# Antibody Fv variants against a Turicibacter DUF1659 domain-containing protein

Target, the DUF1659 domain-containing protein from Turicibacter: MQDIYDRKLSIYLTAGQDDEGKDIVKAKSFSNVRLDTTDEELSQFAEKYVALSSGTHTKSVVADYRML

Starting Fv, with each chain numbered sequentially: VH: EVQLVQSGAEVKKPGSSVKVSCKASGGSLSNSLISWVRQAPGQGLEWMGVIDNYDGDTNYAQKFQGRVTITADESTSTAYMELSSLRSEDTAVYYCARHIFFNFEGHSYYWGQGTLVTVSS VL: NFMLTQPHSVSESPGKTVTISCTRSSGSFVGYLVQWYQQRPGSAPTTVIYENDDRPSGVPDRFSGSIDSSSNSASLTISGLKTEDEADYYCQSLHILTLYSVFGGGTKLTVL

In silico complex, binder last:
Amino acid sequence: MQDIYDRKLSIYLTAGQDDEGKDIVKAKSFSNVRLDTTDEELSQFAEKYVALSSGTHTKSVVADYRML
Amino acid sequence: EVQLVQSGAEVKKPGSSVKVSCKASGGSLSNSLISWVRQAPGQGLEWMGVIDNYDGDTNYAQKFQGRVTITADESTSTAYMELSSLRSEDTAVYYCARHIFFNFEGHSYYWGQGTLVTVSS
Amino acid sequence: NFMLTQPHSVSESPGKTVTISCTRSSGSFVGYLVQWYQQRPGSAPTTVIYENDDRPSGVPDRFSGSIDSSSNSASLTISGLKTEDEADYYCQSLHILTLYSVFGGGTKLTVL
């Protein structure tokens, strides 16, 4: 945990289909998420964001970036 | 493309109330935020409150708590702001604004044209 | 709650770049979404940046938004300044869970 320097939340939604019938998936990403933010807090943020969005939620992803 | 059309200007006496409407044209209020913001003559923008059109929750600026009520009628795609116990310092242009977060069409935040409310004795 | 502080005025020449700051008095922008509004005299505001860094359709890509955690500031950057960019600019901070908002005091941009 001490070697994580950034945390990023990405919320993925679908918004219709392309010419081949595949779902169009787009994301809104938020960098600089505090490392003490709990999964529950991140889920609440994402749930509220999706509730006030025009697309259909597919997933939310947390990415932690660490030094090697 | 969604447009927000507000009700016309009003002249009010101190102590009365005003109710301003904000109709979404070309779309609906569903899953959007409708915020109310006012601007007194020569002043900046001042947030009054918001309604969440997903679950109907409201939040108001502390300054207006107890005097402002924000509602929405999804069947007519119209939001309302009612401000009571009017004073001369409530003279301002009142704006509604619509925000929907994710919108792949790129039109996530629109403003109404404004409604002038004049409070005079 | 907190205040958002903007410079009262900024000026810059056509073709140049300007940055307008929006600094929180306390706390951080974590959990908040920042919007930027343009208002010309006698007109309703229009949105130029929403959700920190997104542009509405029709807003040119020379408008950009960012958050700088180290200075606890949001910024609106306008490159390739045009005379039509002369306006008042307001930042707004929206807390996503409570939907509570705060507006900055506004910045008058002059393009000379």

All structures and effects described here are computed predictions, and binding has not been measured.

## VH Y54F+F101W+F102W

Relative to the starting design, Y54F in CDR-H2 with F101W+F102W in CDR-H3 is predicted to be very harmful. Originally, VH Tyr54 rests on target Ala51, VH Phe101 on target Tyr49 and Leu52, and VH Phe102 on target Leu13, Lys26 and Tyr49. The mutant cannot be placed reliably on the target. The tryptophans may be too bulky, but no single edit can be blamed.

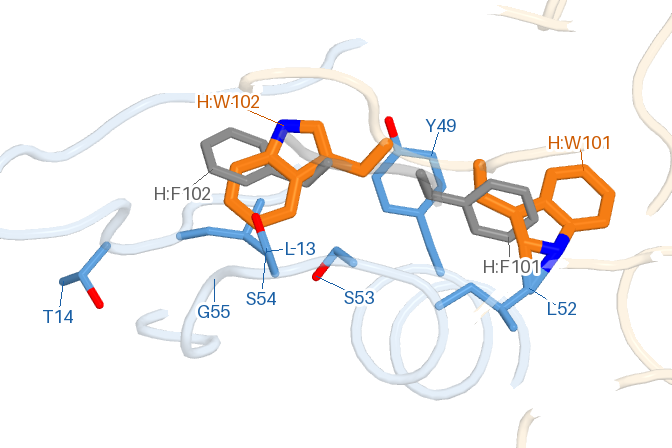
VH F102W+F101W near target Leu13, Tyr49, Leu52 and Ser54, with old side chains gray, new ones orange and target residues blue. The close-ups each come from a single predicted structure, whose polar contacts are dashed; the description keeps to bonds found in a majority of the models.

## VL I96A

I96A in CDR-L3 is predicted to be harmless but brings no gain, so the starting design stays. The isoleucine touches target Phe45, Lys48 and Tyr49, whereas alanine reaches only Phe45. VL Leu97 picks up target Lys48, which may compensate.

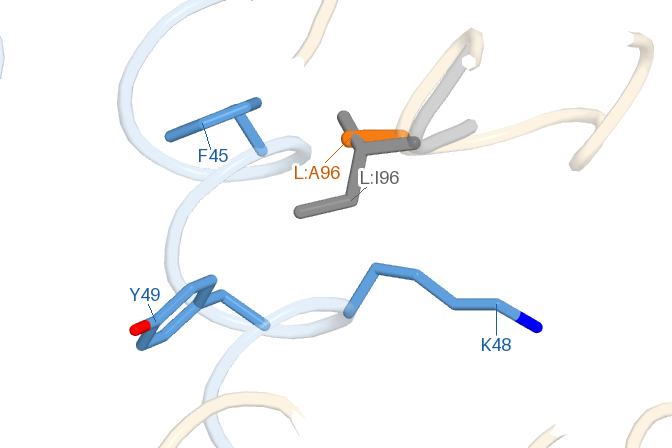
VL I96A beside target Phe45, Lys48 and Tyr49.

## VH F104E + VL G31D+I96L

VH F104E with VL G31D+I96L is predicted to improve binding, and this mutant becomes the best design so far. In CDR-H3, Phe104 lies against target Ala15 and Lys26, while glutamate keeps only the Ala15 contact. Its negative charge may nevertheless suit the nearby lysine. Asp31 in CDR-L1 has no stable partner, and Leu96 in CDR-L3 covers the same helical patch as isoleucine. New contacts elsewhere include VH Phe102 with target Ala15 and VL Leu33 with target Phe45. The gain cannot be assigned to one edit.

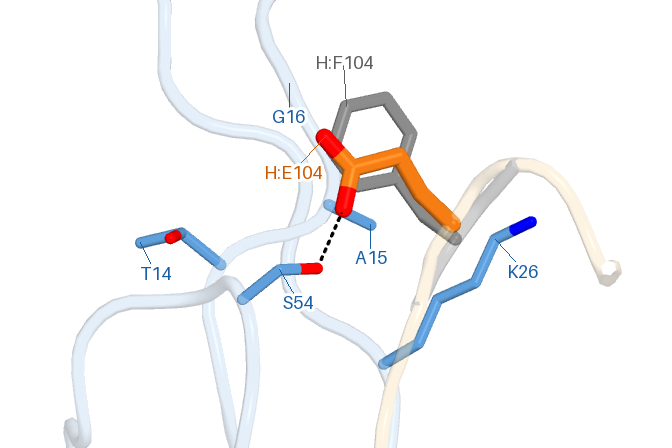
VH F104E beside target Ala15, Gly16 and Lys26.

## VH I100Y

The predicted effect of I100Y in CDR-H3 is neutral, and the edit is not kept. Isoleucine touches target Ser53, but tyrosine finds no lasting contact. The salt bridge from VH Asp55 to target Lys48 and hydrogen bonds to the target backbone at Ala51 and Leu52 also disappear, suggesting that these interactions are dispensable.

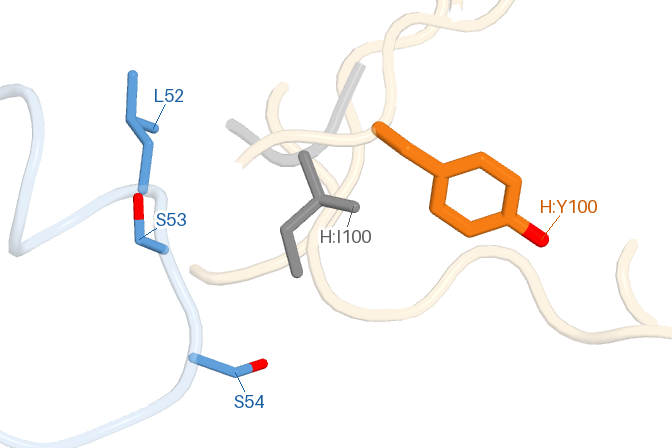
VH I100Y with target Leu52, Ser53 and Ser54.

## VH F101H

F101H in CDR-H3 is expected to hurt and is dropped. Histidine retains the contacts with target Tyr49 and Leu52 and the backbone hydrogen bond to Leu52, although VH Asn31 and Phe102 lose hydrogen bonds nearby. A smaller, more polar ring is probably a poorer match for this hydrophobic patch.

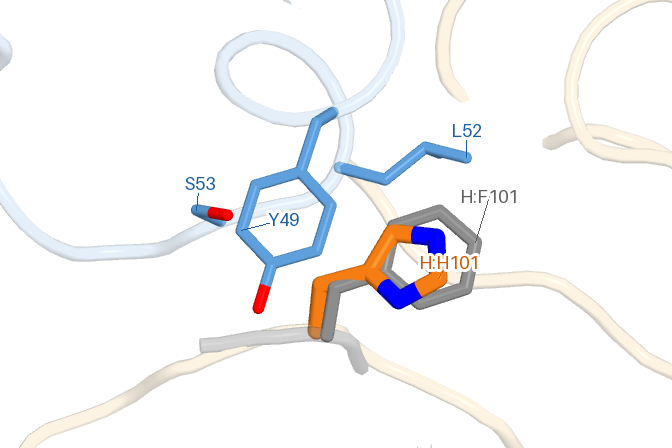
VH F101H with target Tyr49, Leu52 and Ser53.

## VL E51I

E51I in CDR-L2 is computed to be highly unfavorable. Glutamate both lies against target Tyr49 and hydrogen-bonds to it. Isoleucine preserves the backbone hydrogen bond to target Lys28 but leaves Tyr49, leaning instead on target Lys28 and Phe30. The added nonpolar contact apparently cannot replace a polar partner for the tyrosine hydroxyl.

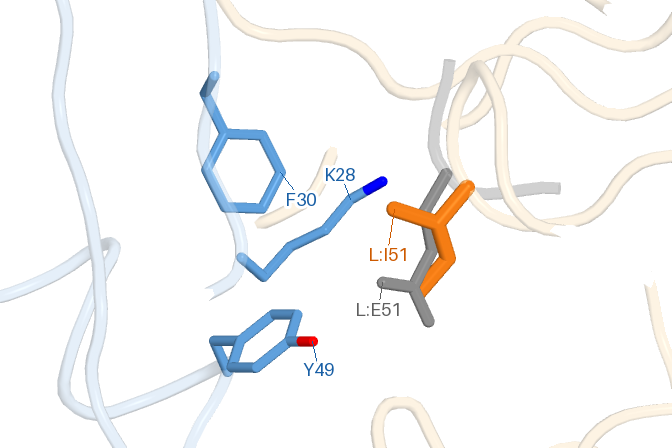
VL E51I among target Lys28, Phe30 and Tyr49.

## VH N31K+F101P+F102P

Combining N31K in CDR-H1 with F101P+F102P in CDR-H3 is predicted to impair binding. VH Lys31 gives up the asparagine's hydrogen bond to target Ala51 and only grazes target Leu52. VH Pro101 still meets target Tyr49 and Leu52, but VH Pro102 loses most of the phenylalanine's packing, including that with target Leu13 and Lys26. Both prolines lack the earlier backbone hydrogen bonds to the target. Proline has no amide hydrogen and restricts loop shape, which could explain these losses.

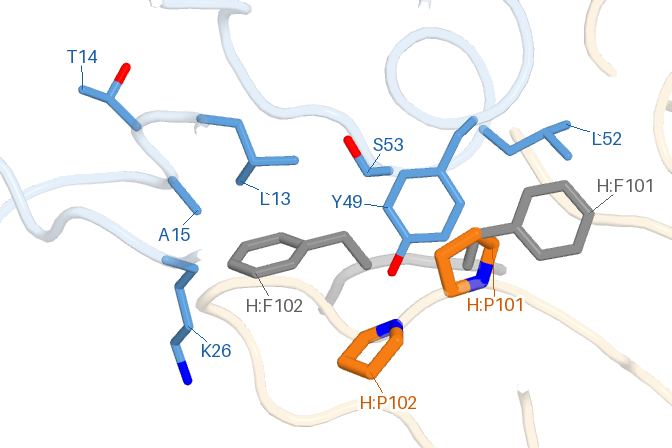
VH F102P+F101P near target Leu13, Lys26, Tyr49 and Leu52.

## VH L33F+I100K + VL Y32S

VH L33F+I100K with VL Y32S is computed to be neutral, leaving the best design so far unchanged. Phe33 in CDR-H1 contacts target Leu52 as leucine does. Lys100 in CDR-H3 stays against target Ser53 and adds a hydrogen bond to target Ser54. In CDR-L1, serine loses the tyrosine's contact with target Val33 and its hydrogen bond to the backbone of target Arg34. Gains and losses may cancel.

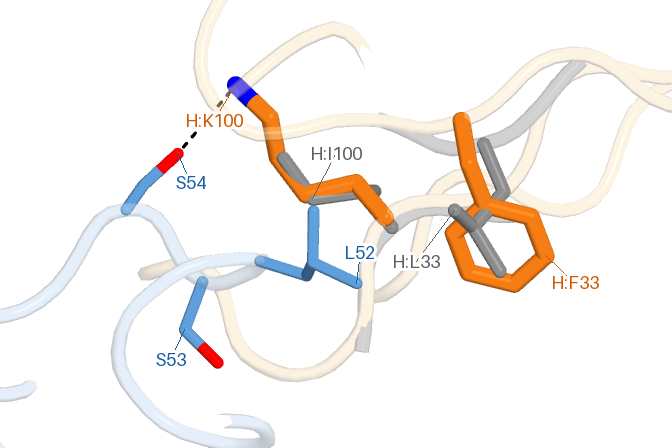
VH I100K+L33F beside target Leu52, Ser53 and Ser54.

## VH N31K

On its own, N31K in CDR-H1 is predicted to be helpful, and it is carried forward. The residue trades a hydrogen bond to the backbone of target Ala51 for contact with target Leu52, plausibly through lysine's long aliphatic stem. Elsewhere, VL Ser69 in the framework gains hydrogen bonds to target Asn32, while CDR-H3 loses backbone bonds to target Leu52 and Ser53. This result points to the prolines as the liability in N31K+F101P+F102P.

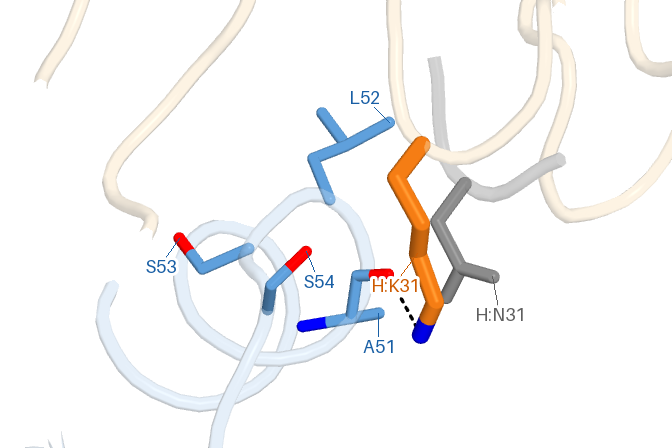
VH N31K with target Ala51, Leu52, Ser53 and Ser54.

## VL G27N+F29V+E51L

For G27N+F29V in CDR-L1 with E51L in CDR-L2, the predicted effect is negative. VL positions 27 and 29 make little or no target contact before or after. VL Leu51 keeps its backbone bond to target Lys28 and settles against that residue, but abandons target Tyr49. The resemblance to E51I makes this the likeliest cause, although the edit is not isolated here.

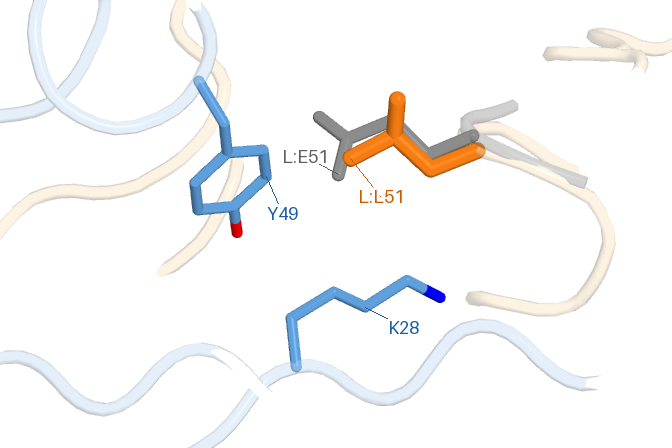
VL E51L with target Lys28 and Tyr49.

## VH F101W

F101W in CDR-H3 is predicted to impair binding severely. Like phenylalanine, tryptophan contacts target Tyr49 and Leu52, and the backbone hydrogen bond to Leu52 even returns. VL Ser69 loses a bond to target Asn32, but the contacts do not explain so large a penalty. The bigger ring may fit the site poorly.

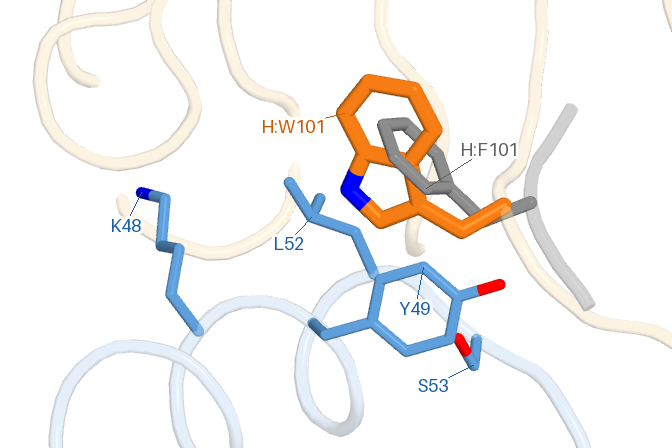
VH F101W near target Lys48, Tyr49, Leu52 and Ser53.

## VH N103D

N103D in CDR-H3 is expected neither to help nor to hurt, and is not retained. Asparagine only brushes target Ser54, and aspartate has no persistent contact, consistent with a peripheral side chain. The salt bridge from VH Asp52 to target Lys48 and the backbone bond from VH Phe102 to target Ser54 are lost without evident cost.

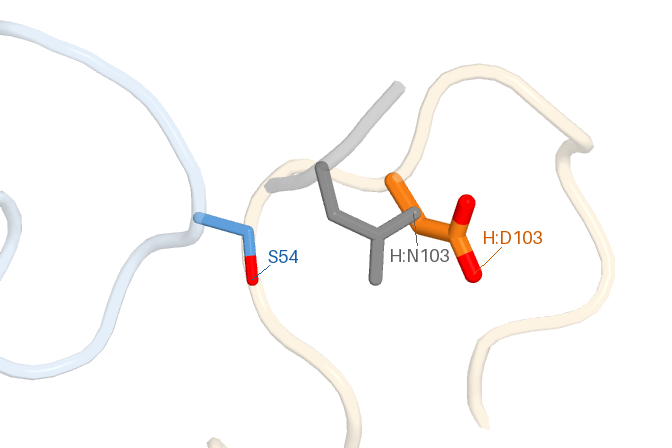
VH N103D beside target Ser54.

## VH L33Y

The predicted effect of L33Y in CDR-H1 is strongly negative. Leucine sits against target Leu52, whereas tyrosine scarcely engages it. Because phenylalanine keeps this contact in an earlier, neutral mutant, the hydroxyl may be more troublesome than the ring. That inference is tentative, since the two mutants also differ elsewhere.

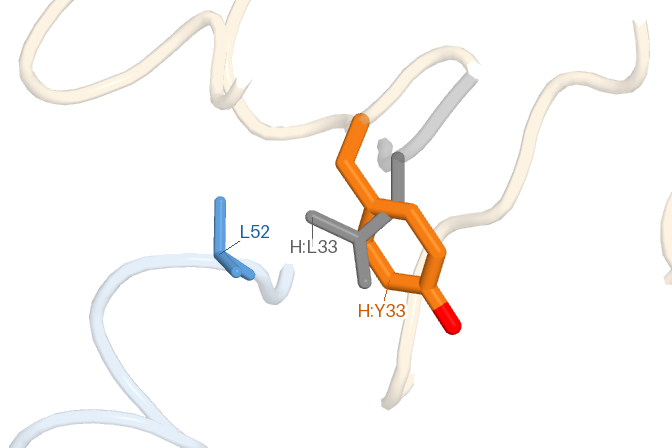
VH L33Y beside target Leu52.

## VH L29F+F102I + VL Y32N

VH L29F+F102I with VL Y32N is computed to be favorable, giving a new best design so far. Ile102 in CDR-H3 no longer reaches target Ala15, but preserves the contacts with target Leu13, Lys26 and Tyr49 and the backbone bond to target Ser54. The backbones of VH Asn103 and Glu104 now hydrogen-bond to target Lys26, perhaps because a smaller neighbor lets the loop settle. Position 29 in CDR-H1 remains without a stable target contact, and Asn32 in CDR-L1 gains only a faint one with target Phe45. The separate contributions are unresolved.

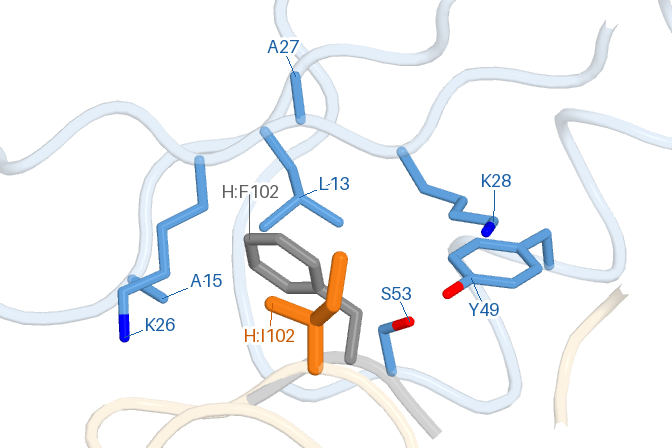
VH F102I among target Leu13, Ala15, Lys26 and Tyr49.

## VH E104Y

E104Y in CDR-H3 is predicted to be harmful. Glutamate rests on target Gly16 and bonds through its backbone to target Lys26. Tyrosine loses that bond and merely skims target Ala15, Gly16 and Lys26. Together with the earlier mutant containing F104E, this suggests that an acidic side chain suits the lysine's surroundings better than an aromatic one.

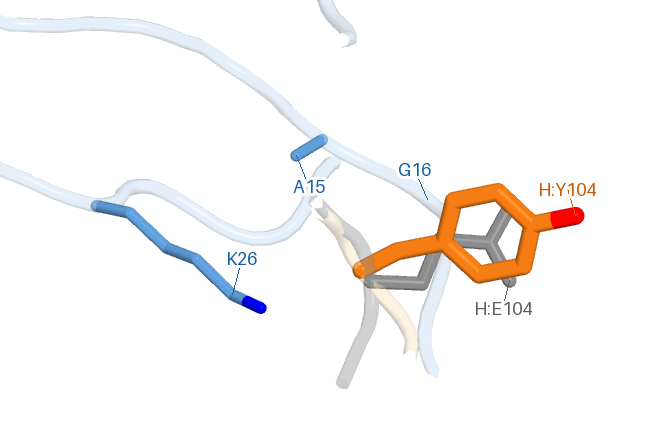
VH E104Y near target Ala15, Gly16 and Lys26.

## VL L99W

L99W in CDR-L3 is expected to hurt badly. Leucine is only marginally in contact with target Lys48, while tryptophan presses against target Lys48 and Leu52, and VH Asp52 and Asp55 regain salt bridges to that lysine. However, VH Lys31 loses a hydrogen bond to target Ala51, and VL Ser28 and Asp31 part from target Arg34 and Phe45, respectively. The large ring may shift the target, adding local contacts at the expense of the overall fit.

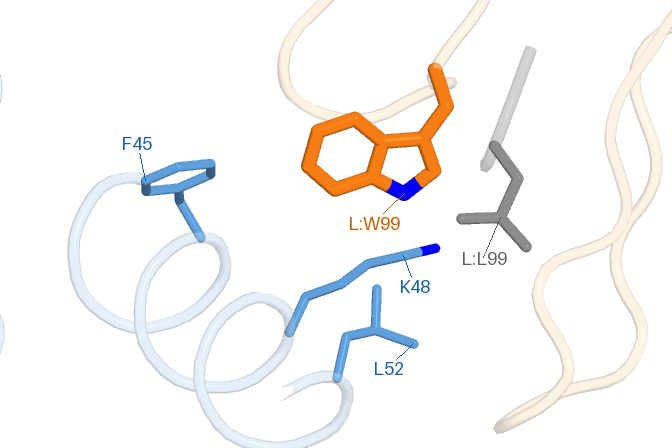
VL L99W with target Phe45, Lys48 and Leu52.

## VL S28Q

S28Q in CDR-L1 is predicted to be harmless, with no advantage, and is not adopted. Glutamine maintains serine's contact with target Arg34 and adds a hydrogen bond to it. Such a bond to a loop arginine may do little more than replace one with water.

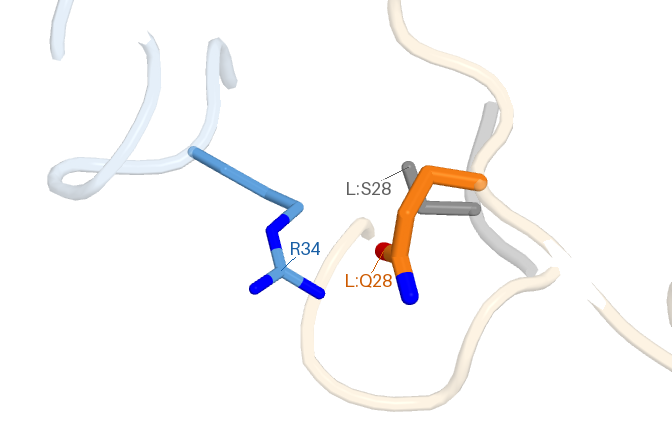
VL S28Q beside target Arg34.

## VH F101I

F101I in CDR-H3 is computed to be very unfavorable. Isoleucine touches target Tyr49, Leu52 and Ser53, just as phenylalanine does. Around it, VH Lys31 loses its hold on target Ala51 and Leu52, and VH Ile102 separates from target Lys26. Hydrophobicity alone seems insufficient, and the flat phenyl ring may help seat the neighboring residues.

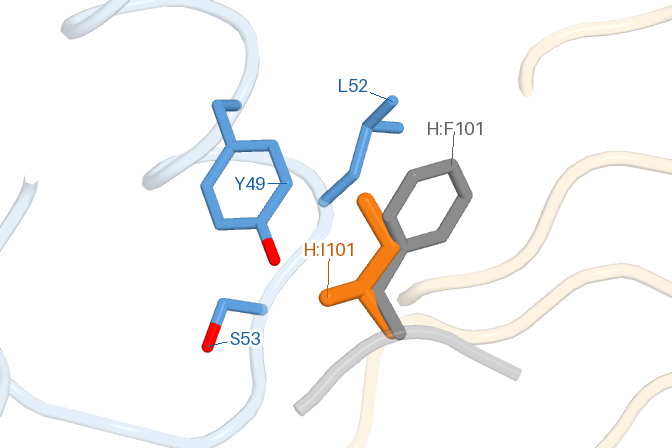
VH F101I with target Tyr49, Leu52 and Ser53.

## VH L29F+N31K+F102I+F104E + VL G31D+Y32N+I96L

The best design overall carries VH L29F+N31K+F102I+F104E and VL G31D+Y32N+I96L. Together these edits are predicted to improve binding greatly over the start, and the interface is modelled with confidence.

Final Fv: VH: EVQLVQSGAEVKKPGSSVKVSCKASGGSFSKSLISWVRQAPGQGLEWMGVIDNYDGDTNYAQKFQGRVTITADESTSTAYMELSSLRSEDTAVYYCARHIFINEEGHSYYWGQGTLVTVSS VL: NFMLTQPHSVSESPGKTVTISCTRSSGSFVDNLVQWYQQRPGSAPTTVIYENDDRPSGVPDRFSGSIDSSSNSASLTISGLKTEDEADYYCQSLHLLTLYSVFGGGTKLTVL

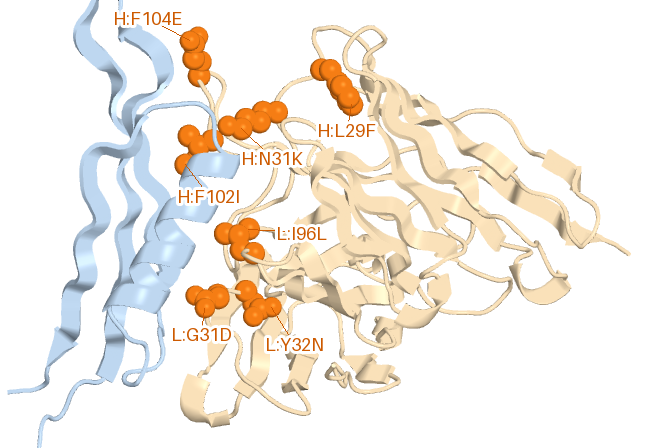
The final complex, with the target pale blue, the binder pale orange and side chains that differ from the start as orange spheres.

The predictions favor closely fitted hydrophobic side chains over the target's helical patch of Phe45, Tyr49 and Leu52. VH Phe101 is preferred to every replacement tried, and is accompanied by VH Leu33, VL Leu33 and VL Leu96, though the last position tolerates alanine. Lysine is favored over asparagine at VH 31, beside target Leu52. At VH 102, isoleucine or phenylalanine spans target Leu13, Lys26 and Tyr49 while the backbone bonds to target Ser54.

Around this core, the predictions favor polar partners: VL Glu51 for target Tyr49 and VH Glu104 near target Lys26. VL Asp53 and Asp54 form salt bridges with target Lys28, although neither is tested by an edit. Extra hydrogen bonds at the margins need not bring any benefit.

The predictions argue against histidine, isoleucine or tryptophan at VH 101, paired prolines at VH 101 and 102, tyrosine at VH 33 or 104, aliphatic residues at VL 51, and tryptophan at VL 99.